The target is a DUF2218 domain-containing protein from Skermanella.

Target sequence: MFTSVSHVATDKAERFMTQLCKHFAHKIPASSENGSGRIQFEAGTCLLESGPEFLTLRVEAGSDDQRTIVEDVVKSHLERFMWKEPAEITWNRG

Starting minibinder: MKKKSEELEELEAELRENLREFKRPWEEFIRRLGGPKSPEEKEKDEKAFQAMAEEMLKQAKEDFQ

Every structure and every effect on binding described here is computed, not measured.

## Round 1: Trp26→Thr

With Trp26→Thr, the binder is predicted to bind far less avidly than the starting design. Trp26, in the binder's first helix, lies against the target's His23 and Lys27. With threonine there, no reliable binding arrangement emerges, which suggests that this patch favors a flat ring. Trp26 stays.

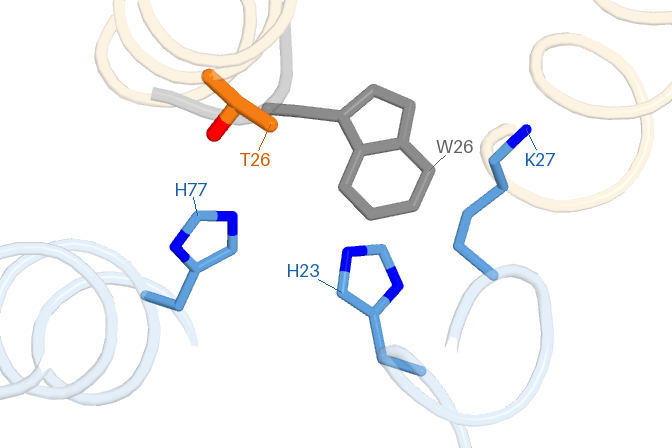
Trp26→Thr near the target's His23, Lys27 and His77, with the variant laid onto the earlier pose, the old side chain gray, the new one orange and target residues blue. Dashes in these pictures mark polar contacts in a single prediction; a bond that most other predictions lack is treated as absent in the text.

## Round 2: Met56→Leu

The Met56→Leu mutation, in the binder's second helix, compromises predicted affinity. Both side chains touch the target's Phe81 and Trp83, and the binder's Gln59 even gains a hydrogen bond to target Gln19, so the contacts don't explain the drop. Flexible methionine may simply fit against the rings better than branched leucine, and it is kept.

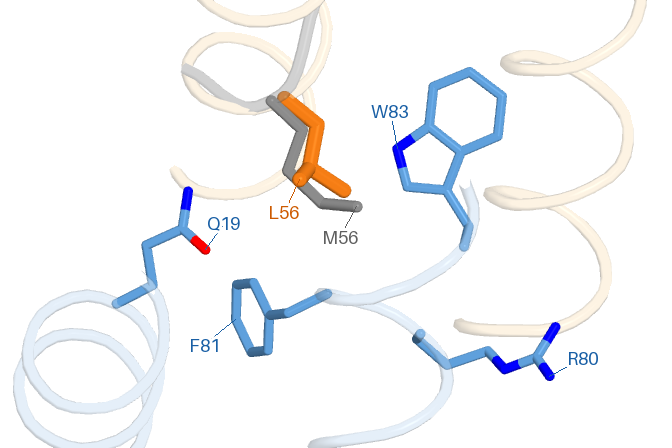
Met56→Leu with the target's Gln19, Arg80, Phe81 and Trp83.

## Round 3: Phe29→Val

The Phe29→Val variant is predicted to bind far less tightly than the best design so far. From the first helix, Phe29 reaches a largely hydrophobic cluster of target residues: Phe24, Lys27, Ile28, Phe41 and Val73. Valine touches only Val73, probably because it is too short to fill the space. The binder's Asn18 also loses its hydrogen bond to the backbone of target Arg80. The mutation is dropped.

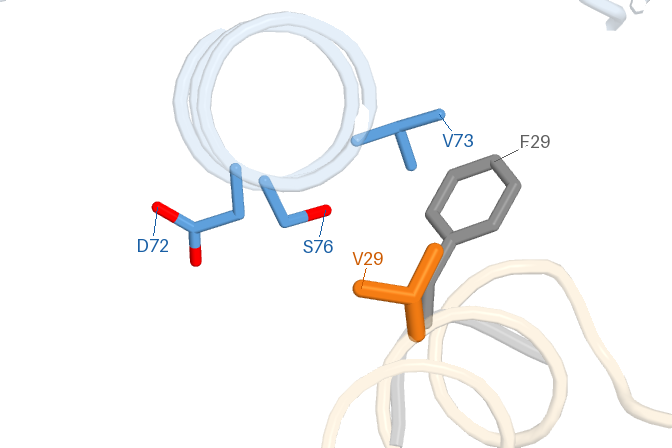
Phe29→Val near the target's Asp72, Val73 and Ser76, with the old binder laid onto the new pose.

## Round 4: Ile30→Arg

With Ile30→Arg, the binder is expected to bind much less avidly. Ile30, in the first helix, rests against the target's Lys27, whereas arginine finds no lasting partner. Replacing a greasy neighbor of that lysine with another positive charge plausibly trades packing for repulsion. Farther away, the binder's Phe22 loses touch with target Phe81. Isoleucine stays.

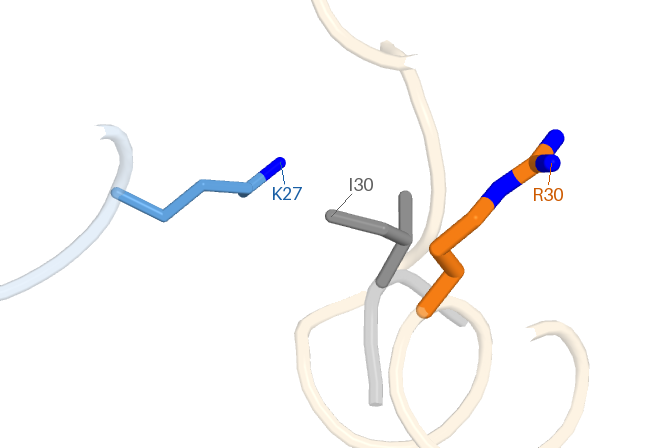
Ile30→Arg with the target's Lys27.

## Round 5: Phe29→Ile

The Phe29→Ile mutation lowers predicted affinity. Isoleucine touches the target's Val73 and His77 but gives up Phe24, Lys27, Ile28 and Phe41. The penalty is milder than with valine, which fits the idea that reach matters here and hydrophobicity alone is not enough. Phe29 is retained.

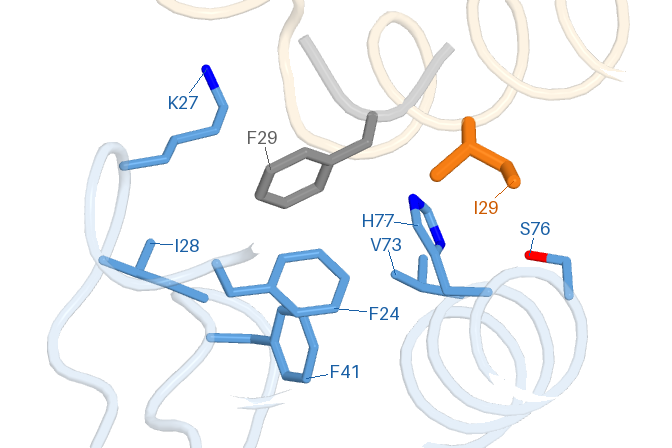
Phe29→Ile with the target's Phe24, Lys27, Ile28, Phe41, Val73, Ser76 and His77.

## Round 6: Glu21→Asn

Taken alone, Glu21→Asn is predicted to loosen binding relative to the best design so far. Glu21, in the first helix, lies against the target's Arg80, where a negative charge is a natural match. The shorter, neutral asparagine makes no consistent contact, and the neighboring Phe22 comes away from the target's His77 and Phe81. Length and charge may both count, and the glutamate stays.

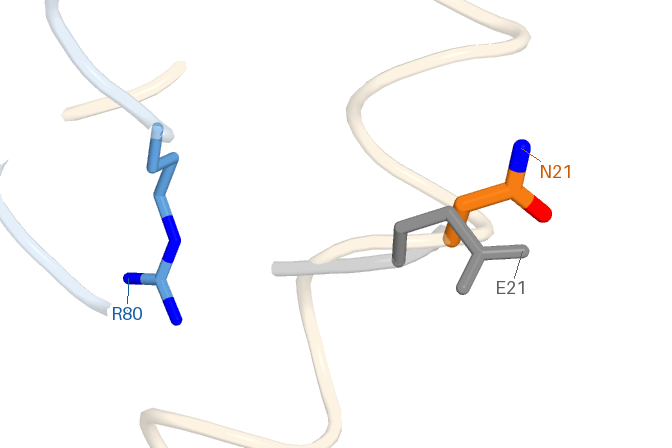
Glu21→Asn with the target's Arg80.

## Round 7: Trp26→Lys

With Trp26→Lys, modelled binding is far weaker. As with threonine, the binder has no dependable placement on the target. Lysine is long, but it offers no ring to lay against the target's His23, and it would bring a positive charge close to target Lys27. Trp26 is kept again.

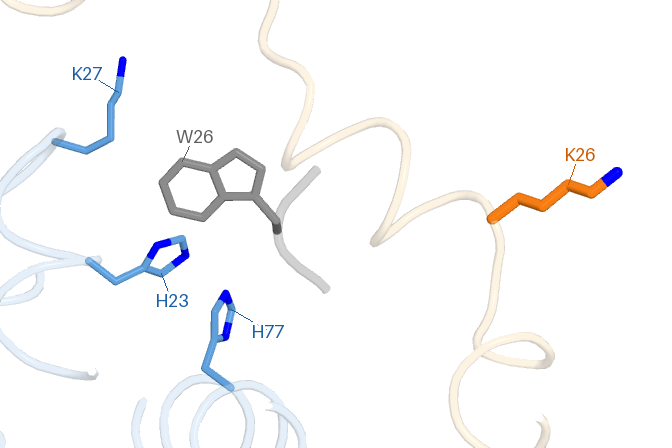
Trp26→Lys near the target's His23, Lys27 and His77, with the variant laid onto the earlier pose.

## Round 8: Ala48→Met and Ala60→Leu

Together, Ala48→Met and Ala60→Leu boost predicted affinity. Both sit in the second helix and keep their target partners, His26 for position 48 and Trp83 for position 60. The larger hydrophobic side chains probably cover more of those rings than alanine can, though neither mutation can be credited separately. The gain comes despite the loss of a salt bridge between the binder's Glu14 and target Lys84. Both are carried forward in the new best design so far.

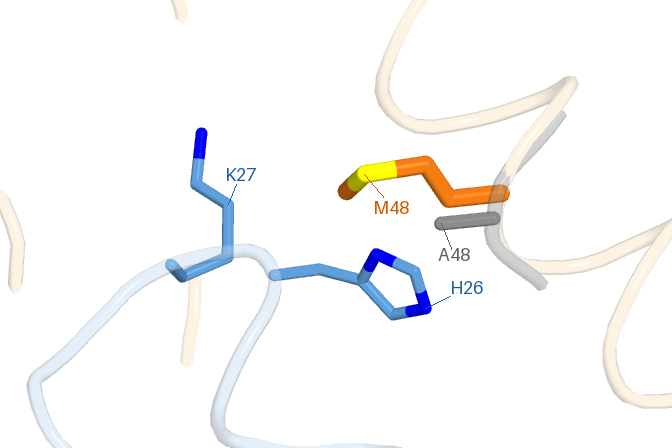
Ala48→Met with the target's His26 and Lys27.

## Round 9: Leu15→Met and Asp45→Glu

The variant with Leu15→Met and Asp45→Glu is expected to bind far less tightly than the best design so far. Yet Met15, in the first helix, still touches the target's Trp83, and Glu45, in the second, preserves the salt bridge to target Lys27. Elsewhere, the binder's Leu33 loses the target's Lys27 and Ile28, hinting that these conservative swaps disturb the fit. The blame can't be divided, and neither is kept.

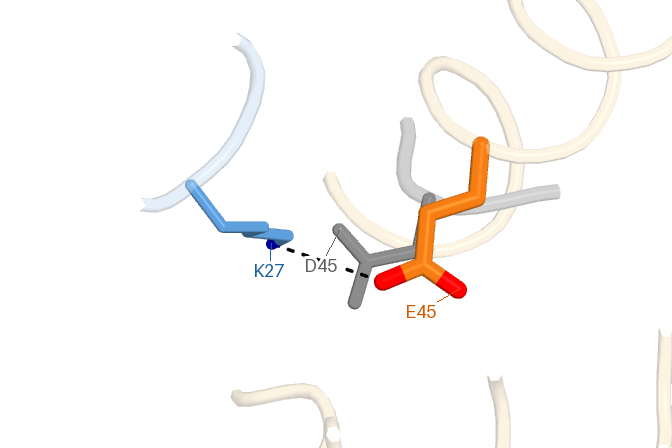
Asp45→Glu with the target's Lys27.

## Round 10: Leu57→Phe

With Leu57→Phe, the binder is predicted to bind more avidly. Position 57 is in the second helix, and neither side chain has a sustained contact with the target, so the interface offers no explanation. Phenylalanine might help the binder's own helices pack together, but that is a guess. The mutation joins the best design so far.

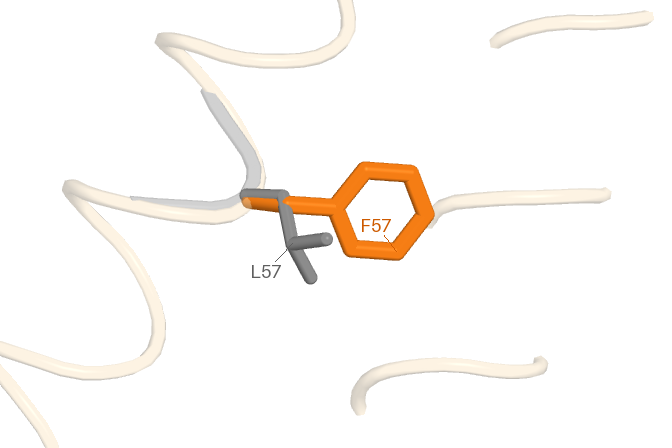
Leu57→Phe, with no target residue close enough to be drawn.

## Round 11: Phe22→Asn

The Phe22→Asn mutation sharply compromises predicted affinity. Phe22, in the first helix, nestles among the target's His23, His77, Arg80 and Phe81. Asparagine keeps only Arg80, with a hydrogen bond to it from the binder's backbone, while the binder's Asn18 loses its own hydrogen bonds to that arginine. A small polar group seems a poor replacement in a site lined with rings, and Phe22 stays.

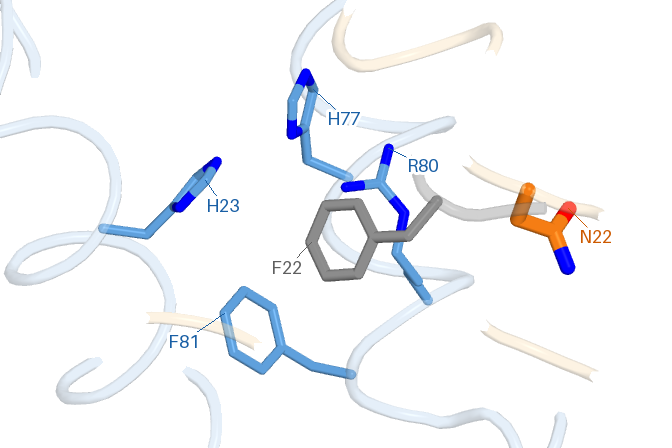
Phe22→Asn with the target's His23, His77, Arg80 and Phe81.

## Round 12: Asn18→Tyr and Phe22→Glu

Combining Asn18→Tyr with Phe22→Glu is expected to leave binding far looser than in the best design so far. Tyr18, in the first helix, still touches the target's Arg80 and Trp83 but lacks asparagine's hydrogen bonds to Arg80. Glu22 forms a salt bridge with Arg80 while giving up the target's His23, His77 and Phe81, and the whole binder shifts. Either mutation could be responsible, and both are discarded.

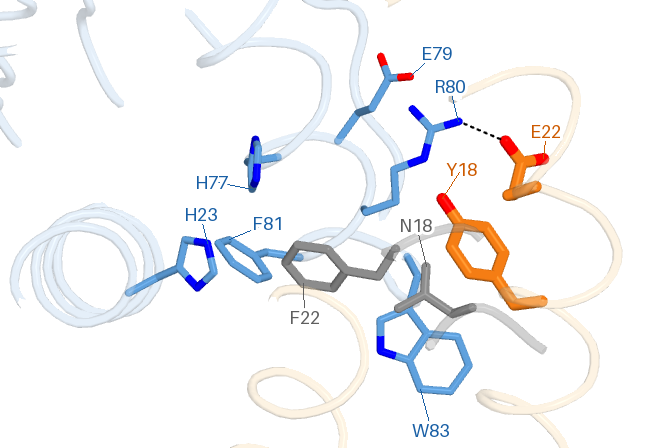
Asn18→Tyr and Phe22→Glu with the target's His23, His77, Glu79, Arg80, Phe81 and Trp83.

## Round 13: Leu11→Gln and Asp45→Ala

With Leu11→Gln and Asp45→Ala, the binder is predicted to bind much less avidly. In the first helix, Leu11 only grazes the target's Trp83 and Lys84, and glutamine adds a hydrogen bond to Lys84. Ala45, however, cannot make aspartate's salt bridge to target Lys27. That lost charge pair is a plausible cause, but the two mutations are not tested apart. Neither goes forward.

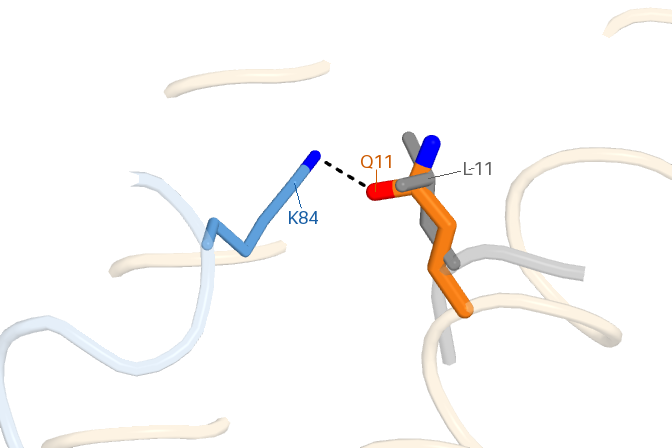
Leu11→Gln with the target's Lys84.

## Round 14: Asn18→Val

The Asn18→Val mutation greatly reduces computed affinity. Asn18 hydrogen-bonds to both the backbone and the side chain of the target's Arg80. Valine still touches target Trp83, but its side chain cannot form hydrogen bonds, and the binder's Glu21 also parts from Arg80. This position appears to need a compact polar group, so Asn18 stays.

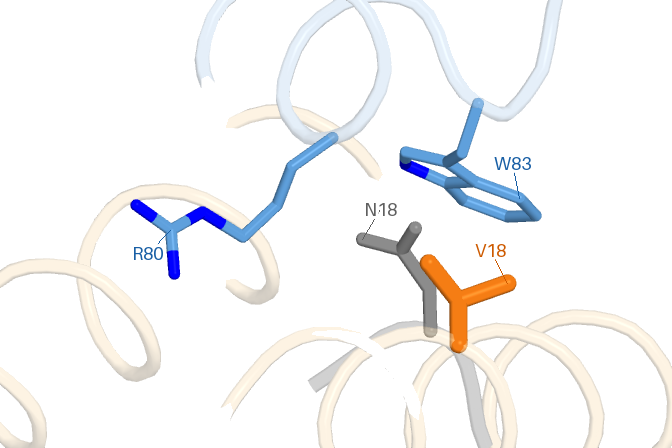
Asn18→Val with the target's Arg80 and Trp83.

## Round 15: Pro25→Leu

The Pro25→Leu variant is predicted to bind more tightly than the best design so far. Pro25 lies within the first helix and touches only the target's Ser76. Leucine extends that contact to His77 and Arg80, and the binder's Trp26 picks up target Phe24, although a few other contacts lapse. The wider packing probably helps, as may removing a proline, which interrupts a helix's backbone hydrogen bonds. Leu25 is carried forward.

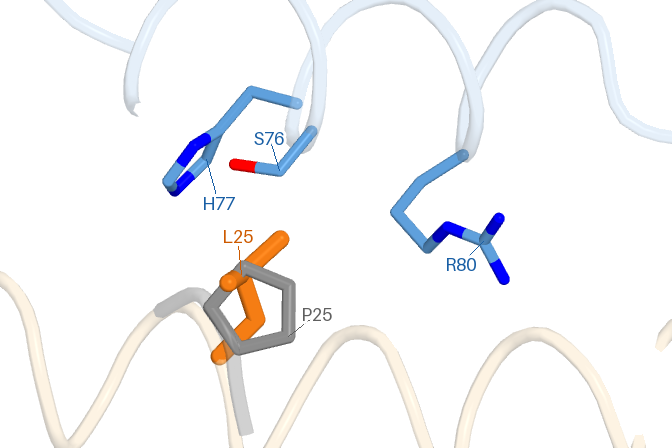
Pro25→Leu with the target's Ser76, His77 and Arg80.

## Round 16: Trp26→His

With Trp26→His, the binder is predicted to bind about as well as before. Trp26 now touches the target's His23, Phe24, Lys27 and His77, while histidine merely brushes His23, so the contacts don't account for the tie. Unlike threonine and lysine, histidine keeps an aromatic ring, although it is also tested in an improved binder that may be more forgiving. With no gain, Trp26 stays.

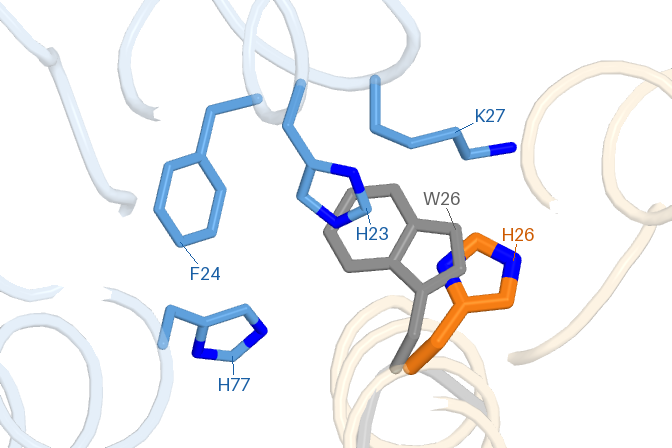
Trp26→His with the target's His23, Phe24, Lys27 and His77.

## The final design

The best design overall comes from round 15 and carries Pro25→Leu, Ala48→Met, Leu57→Phe and Ala60→Leu. It is predicted to bind far better than the starting design, with a confidently modelled interface.

Final sequence: MKKKSEELEELEAELRENLREFKRLWEEFIRRLGGPKSPEEKEKDEKMFQAMAEEMFKQLKEDFQ

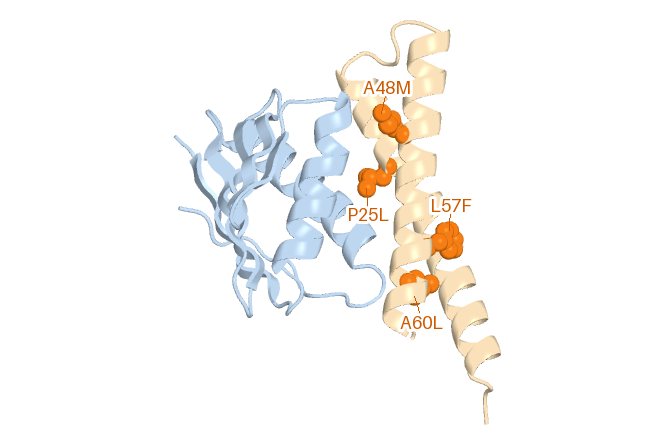
The final complex, with the target pale blue, the binder pale orange and the side chains that differ from the start as orange spheres.

## What this target wants from a binder

The predictions favor aromatic side chains along the binder's first helix. Phe22 sits among the target's His23, Arg80 and Phe81, and Phe29 reaches the target's Phe24, Ile28, Phe41 and Val73. Position 26 seems to want a ring, with tryptophan and histidine faring alike.

Hydrophobic side chains are favored around these anchors, with Leu25 against the target's Ser76, His77 and Arg80, Ile30 against its Lys27 and Met56 against its Phe81. Met48 and Leu60 help as a pair, facing target His26 and Trp83, and Phe57 helps without direct contact.

The target's positive residues call for polar partners. Its Arg80 takes hydrogen bonds from the binder's Asn18 and a salt bridge from Glu21. Its Lys27 pairs with the binder's Glu41 and Asp45, and its Arg15 with Asp63, though none of these last acids is tested alone.

The predictions argue against shrinking Phe29, making position 22 polar, putting threonine or lysine at 26, removing the hydrogen bonds at 18, or adding positive charge beside the target's Lys27. Even conservative swaps such as Met56→Leu can cost predicted affinity, and a new hydrogen bond or salt bridge is no guarantee of a better design.